User: The target is an ABC transporter ATPase from a Sphingobacteriaceae bacterium.

Target sequence: MEKVWIYISDKELKGELAAVVLKTGDQFVNSWTAHQNPLTASFKIAHDRFIVVAVDETNYYASGCSTDKLLRFIKQLESEHNLVLLNRLLVGYKTTSGVEVVHSSAIKQKIEAKQLDENTPVFNIACSNSDEYSKWLQPLKDTWLKKYL

Starting minibinder: NQYLEDLKILLSDLEDLIKEYEKNPGGPDAKSNLKAVQQMQKLIKQDIEMVEFEQKEQKKKGKQQ

The two are predicted to dock like this:
């Protein structure tokens, strides 16, 4: 089981931007350590909207210090590319045309306008391991967003 | 800071939702839904701590000038 961090982007991570973010992300995870030990980690982009970082903890565990290094790297990506990656009030959901990302304050209005409903698949950005990540797409009614129904 | 205030409001809503699931633990999805809400609660608490730390650091810089 891997430890997982998910960062939702306010902008699409496509084309040249995606290429640069993936290159620098790979460089970060390949040099990433806990207590001076190398972590077995990956850096991926999912659905052109989510950065997914995973650590295989079979040999070495991520630490508070290594988690702080990841946070600093994510802030560097925000600054270098003018992105928002650390806003936990952003919500990603599936539509017929792909993935939409909105601020959670828009969810009630979108439900009233019939653009979302209780069965709309929503991405759980609070996943912390690979088992949870494998199931991270849930109907809106099964998430904390049910309060807007 | 509006973001910090919004996080605190969400944290309060999540705590209420957890209490509701704990009162009514029946149903096939209740345990899974509680776990998902608790994971969001943990994420929001971590973010509140980060934002509050950054605000304290900004106040220190302002007072030194």
């Amino acid at each position: 089981m891997e430890k997982v961090w998910i960062y939702i982007s306010d902008k699409e991570l496509k084309g040249e931007l995606a290429a640069v973010v993936l290159k620098t992300g790979d460089q970060f995870v390949n040099s990433w350590t806990a207590h001076q030990n190398p972590l077995t980690a990956s850096f991926k982009i999912a659905h052109d909207r989510f950065i997914v970082v995973a650590v295989d903890e079979t040999n070495y565990y991520a630490s508070g210090c290594s988690t702080d290094k990841l946070l600093r790297f994510i802030k560097q990506l925000e600054s270098e590319h003018n992105l928002v990656l650390l806003n936990r009030l952003l919500v990603g959901y599936k539509t017929t045309s792909g993935v939409e990302v909105v601020h959670s304050s828009a969810i009630k209005q979108k439900i009233e306008a019939k653009q979302l409903d209780e069965n709309t698949p929503v991405f759980n950005i609070a996943c912390s391991n690979s088992d949870e990540y494998s199931k991270w797409l849930q109907p809106l009614k099964d998430t904390w967003l049910k309060k807007y129904l | 800071n509006q973001y910090l205030e919004d996080l605190k409001i969400l944290l309060s809503d999540l705590e209420d939702l957890i209490k509701e699931y704990e009162k009514n633990p029946g149903g096939p999805d209740a345990k899974s839904n509680l776990k998902a809400v608790q994971q969001m609660q943990k994420l929001i608490k971590q973010d509140i701590e980060m934002v509050e730390f950054e605000q304290k650091e900004q106040k220190k810089k302002g007072k030194q000038q």

Every structure and outcome here reflects a computed prediction of the interface, with nothing measured in a lab. What do the binder edits D13N and E54K do in the first trial?

Advisor: They rank far worse than the start, which remains the current lead. On binder helix 1, D13 forms a salt bridge with the target's K147, whereas neutral N13 only rests against it. On helix 2, E54K replaces a salt bridge to the target's K75 with two neighboring positive charges. Losing both charge pairs probably explains the drop.

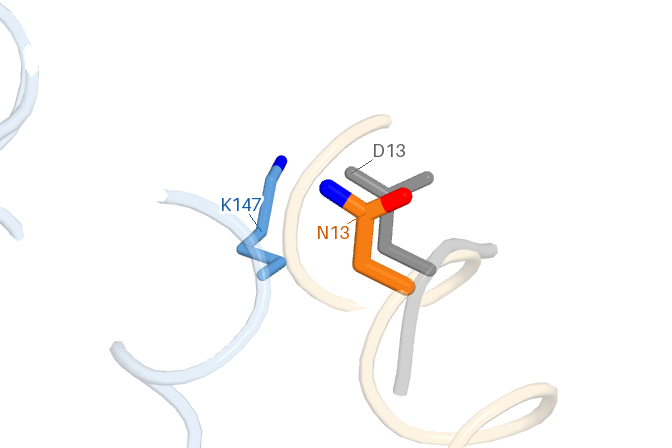
D13N beside the target's K147, with the old side chain gray, the new one orange and target residues blue. Only one of the repeated predictions is pictured each time, with dashes for its possible hydrogen bonds; the text counts only contacts that most of the models share.

User: What about Q39R and M40F, both on helix 2?

Advisor: The rank is essentially unchanged, so neither is kept. R39 trades glutamine's hydrogen bond to the target's E132 for a salt bridge and adds a hydrogen bond to S128. F40 touches the target's A126 and W144, as methionine does. Binder L7 and L43 lose contact with target L89 and I125, respectively, perhaps offsetting any gain.

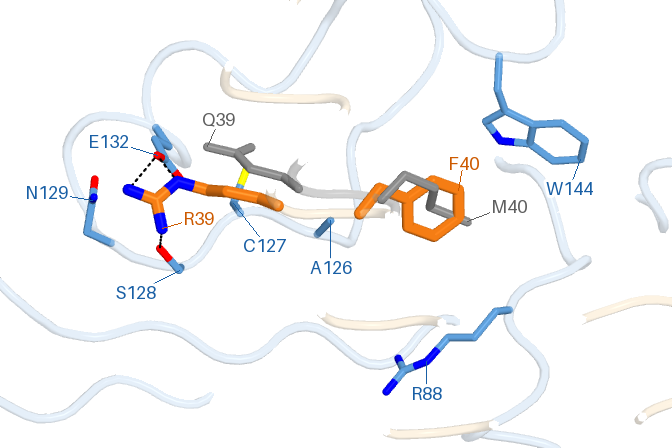
Q39R and M40F with the target's A126, S128, E132 and W144.

User: How do L7E on helix 1 and A36Y on helix 2 fare?

Advisor: This design ranks higher and becomes the current lead. Small A36 hardly reaches the target's N124 and Q138, while tyrosine lies against both, plus T143 and W144. E7 keeps leucine's contact with the target's L89. The ring filling unused space is the likelier source of the gain, though the edits come together.

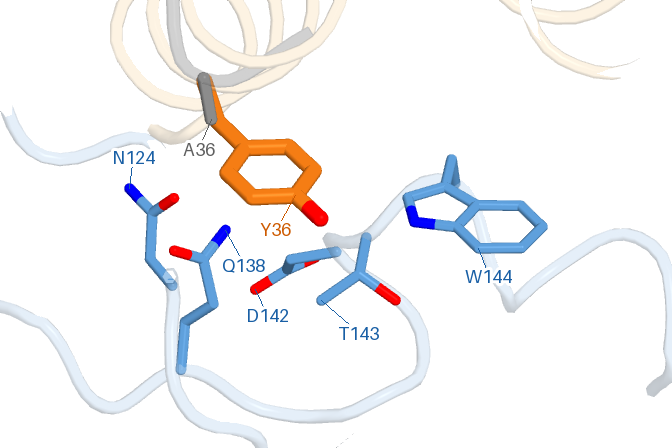
A36Y among the target's N124, Q138, T143 and W144.

User: And reverting with E7L while adding D47A on helix 2?

Advisor: The score is about level, and the current lead keeps E7 and D47. Either residue at binder position 7 touches the target's L89, and alanine, like aspartate, meets its R88. This suggests that D47's charge is dispensable and supports Y36 as the source of the previous gain.

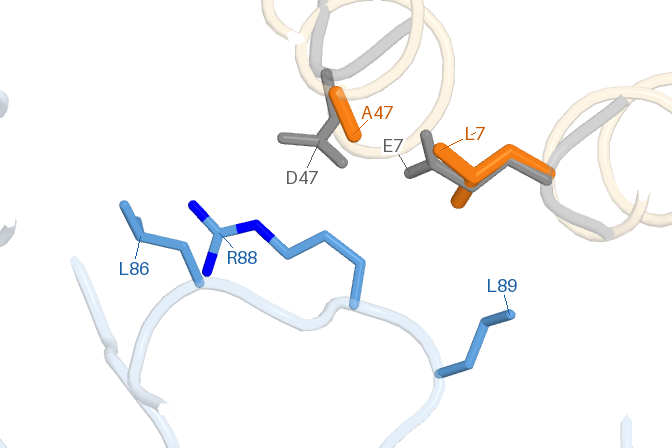
E7L and D47A near the target's R88 and L89.

User: What happens when Q39R is paired with I44V on helix 2?

Advisor: The pair is predicted to diminish binding sharply and is dropped. R39 again engages the target's E132 and S128, but gives up Q39's hydrogen bond to N124. V44 contacts the target's R88, which I44 only grazes. Meanwhile binder Y3 loses its hydrogen bond to R88's backbone, and both Y3 and E7 leave the target's L89. Those losses may outweigh the new contacts.

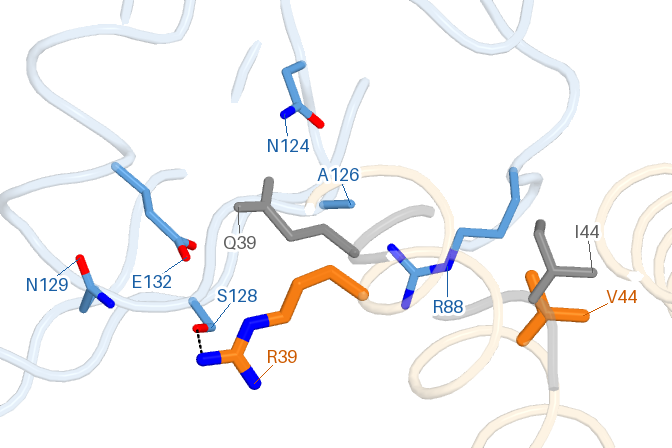
Q39R and I44V with the target's R88, N124, S128 and E132.

User: What comes of Y3W and D6N, early in helix 1?

Advisor: They are far inferior by the score, so the current lead stands. Y3 hydrogen-bonds to the target backbone at L86 and R88 and lies against N87 and L89, while binder D6 also touches L89. The variant has no reliable placement, leaving its contacts unknown. Tryptophan is larger and lacks tyrosine's hydroxyl, so it may fit this spot poorly.

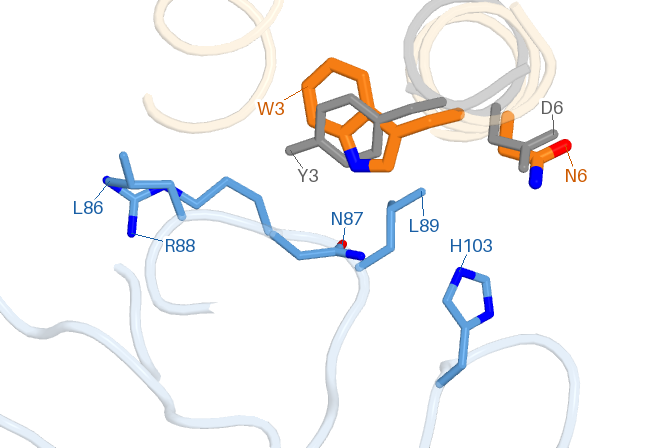
Y3W and D6N laid onto the earlier pose, near the target's L86, N87, R88 and L89.

User: How about Y3L with M50Y on helix 2?

Advisor: That variant ranks much lower and is set aside. L3 still touches the target's N87 but loses L89 and both backbone hydrogen bonds, which a leucine side chain cannot make. Y50 keeps methionine's contact with the target's L71 and adds a hydrogen bond to K75, apparently too little to compensate.

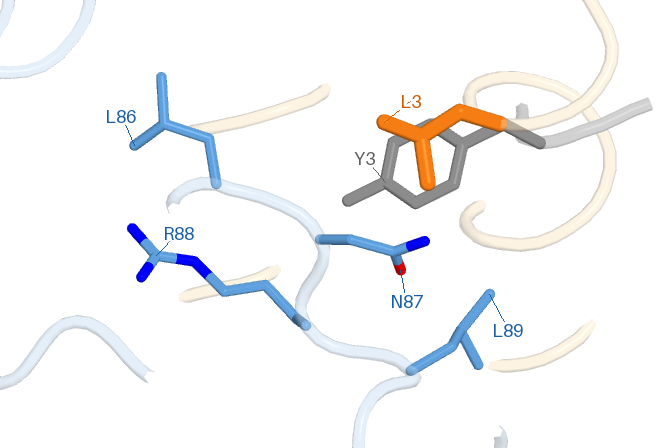
Y3L beside the target's L86, N87, R88 and L89.

User: What do two tryptophans, E7W and D47W, do?

Advisor: The design is predicted to bind much worse, and neither is retained. In the current lead, E7 meets the target's L89 and D47 its R88. The variant's position on the target is too uncertain to read contacts from, so crowding by the large rings is only a guess.

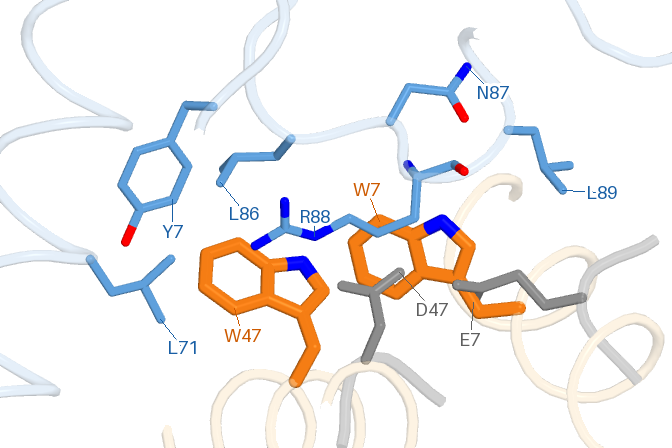
D47W and E7W with the target's L71, L86, R88 and L89.

User: And two tyrosines, D47Y and E54Y?

Advisor: These rank far lower and are discarded. No dependable binding arrangement emerges. Tyrosine cannot reproduce E54's salt bridge with the target's K75, and a ring replacing D47 may be too bulky beside the target's R88. Either edit could be responsible.

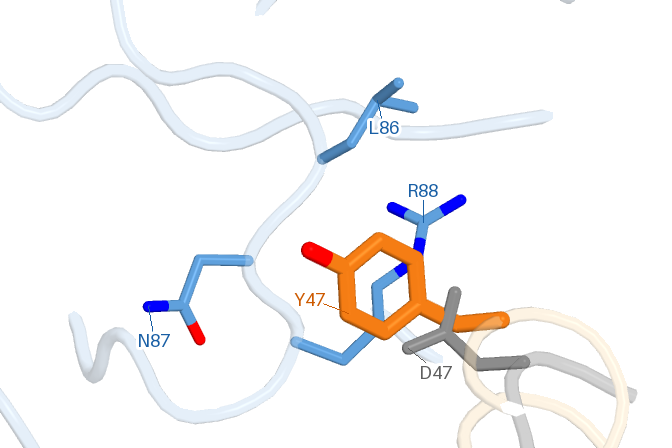
D47Y near the target's L86, N87 and R88.

User: What is the result of L17Q on helix 1 and D29N on helix 2?

Advisor: Together they are predicted to boost binding, and both enter the current lead. Q17 preserves leucine's contact with the target's W144, and its amide adds a hydrogen bond to that residue's backbone. D29N removes a negative charge close to the target's D142, leaving a neutral side chain that hardly touches it. The added bond and the relief of repulsion could both help.

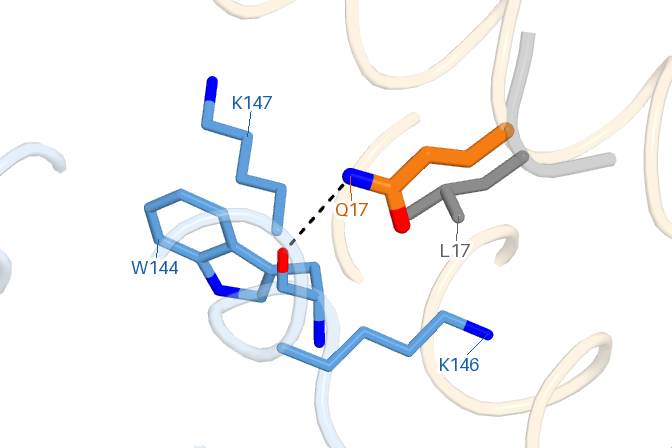
L17Q with the target's W144, K146 and K147.

User: How does the trial of D6T and Y36F turn out?

Advisor: It ranks much worse, leaving the current lead in place. The binder shifts, and F36 meets the target's T143 and W144, whereas Y36 rests on N124 and Q138. Binder M40 also loses the target's A126. D6 only brushes the target's L89 and T6 makes no lasting contact, so the missing hydroxyl at position 36 seems the likelier cause.

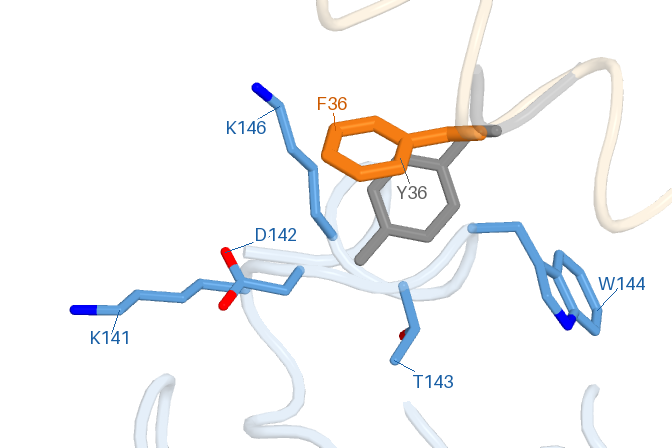
Y36F near the target's T143 and W144, with the old binder laid onto the new pose.

User: What about D47Q and M50W?

Advisor: By the score they are greatly inferior, and are not kept. Q47 adds hydrogen bonds to the target's R88 and the backbone of L86, and W50 reaches beyond L71 to R72 and K75. However, binder Y3 loses its R88 backbone bond and L89 contact, and binder Y21 loses its hydrogen bond to the target's K146. The local gains seem to cost more valuable contacts along helix 1.

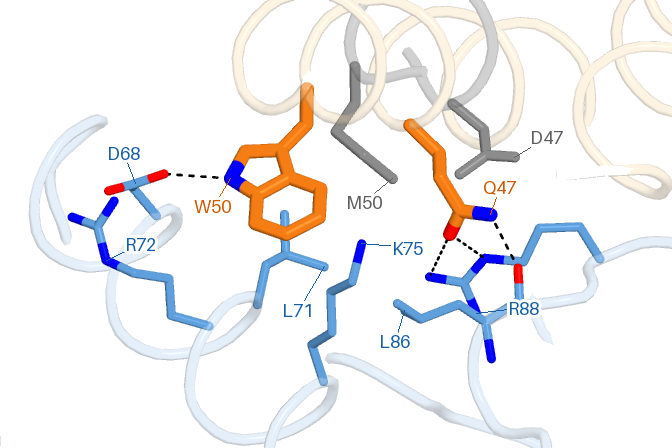
M50W and D47Q with the target's L71, R72, K75, L86 and R88.

User: Where do D6E and M40F leave the design?

Advisor: It ranks lower, so the current lead holds. The longer E6 settles against the target's L89 and hydrogen-bonds to H103, while F40 keeps methionine's target partners, A126 and W144. These contacts do not explain the decline.

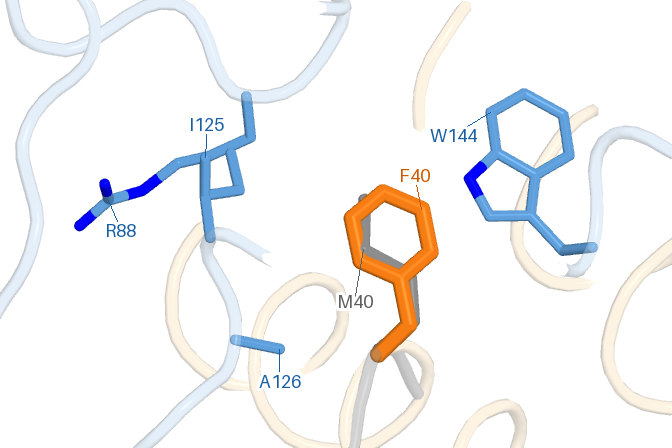
M40F beside the target's I125, A126 and W144.

User: What follows from E7K with L43F on helix 2?

Advisor: Predicted binding is much worse, and both are rejected. L43 sits among the target's R88, I125 and A126, where a rigid ring might not fit. E7K also reverses a charge beside the target's L89. Without a trustworthy placement for the variant, neither explanation can be checked.

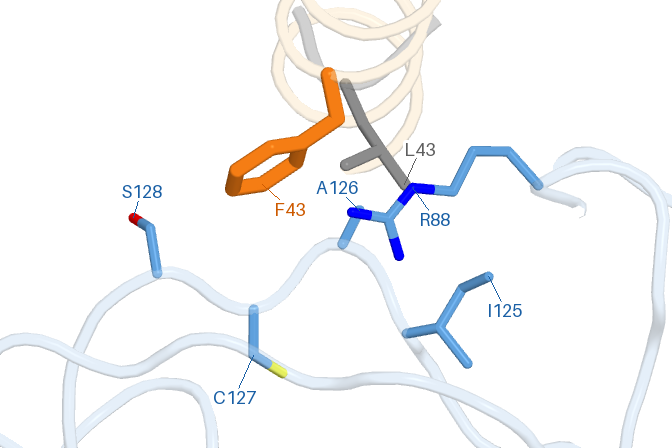
L43F laid onto the earlier pose, among the target's R88, I125 and A126.

User: How do L14F on helix 1 and K35M on helix 2 compare?

Advisor: They rank far below the current lead, which stays. F14 still touches the target's W144, and M35 has no consistent partner where K35 skims the target's E132. Farther away, binder Y3 loses both backbone hydrogen bonds and its contact with the target's L89. The larger ring may nudge helix 1 out of position.

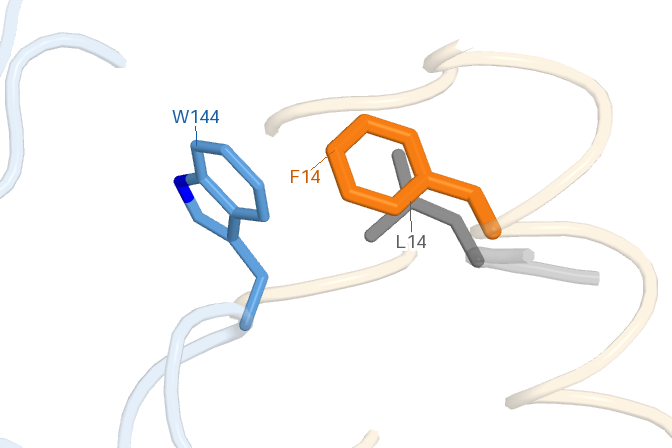
L14F beside the target's W144.

User: And V37M with I44Y, both on helix 2?

Advisor: These are predicted to diminish binding greatly and are not carried forward. M37 loses valine's contact with the target's W144, while Y44 leans more fully on its R88. Binder D13 also stops resting against target K147, and Y21 loses its bond to K146, suggesting that the larger side chains disturb the fit around W144.

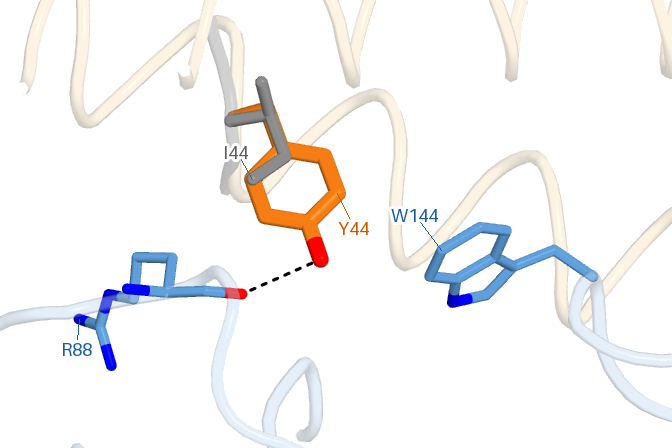
I44Y with the target's R88 and W144.

User: What does L43F do alongside D47L?

Advisor: The combination ranks far worse, and the current lead is unchanged. Both original residues touch the target's R88, but the variant cannot be placed with confidence. Both trials containing L43F end this way, which casts suspicion on phenylalanine there without isolating it.

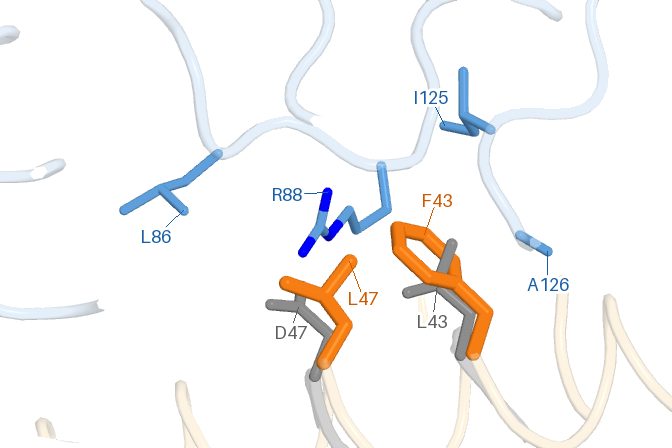
L43F and D47L laid onto the earlier pose, near the target's L86, R88, I125 and A126.

User: Which design is best overall, and what does this target want from a binder?

Advisor: The best carries L7E, L17Q, D29N and A36Y. It ranks better than the start, and its interface is predicted with confidence.

Final sequence: NQYLEDEKILLSDLEDQIKEYEKNPGGPNAKSNLKYVQQMQKLIKQDIEMVEFEQKEQKKKGKQQ

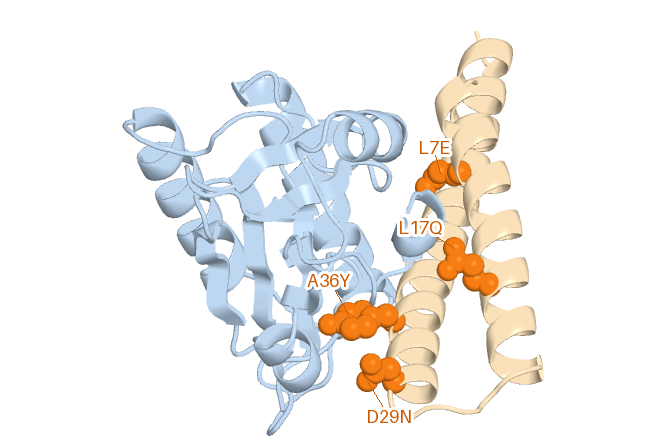
The whole final complex, with the target pale blue, the binder pale orange and side chains that differ from the start as orange spheres.

The predictions favor tyrosine at binder position 3, bonded to the target backbone at L86 and R88. Every variant seen to lose either bond ranks far lower, even when its edits lie elsewhere. They also favor tyrosine at position 36, against the target's N124 and Q138.

The nonpolar center of the modelled interface uses aliphatic side chains and methionine. Binder L10, L14, V37 and M40 gather around the target's W144, L43 meets R88, I125 and A126, and M50 covers L71.

Around that center, the predictions favor matched polar groups: acidic D13 and E54 facing the target's K147 and K75, neutral N29 near its D142, and hydrogen bonds from Q17 to the W144 backbone, Y21 to K146, and Q39 to N124 and E132. Binder position 7 appears to accept leucine or glutamate, and position 47 alanine or aspartate.

Because the edits come in pairs, individual preferences remain inferences. On that footing, the predictions favor avoiding like charges across the interface, bulkier residues at binder positions 14, 37, 43, 44, 47 and 50, and new contacts that come at the expense of Y3's backbone bonds.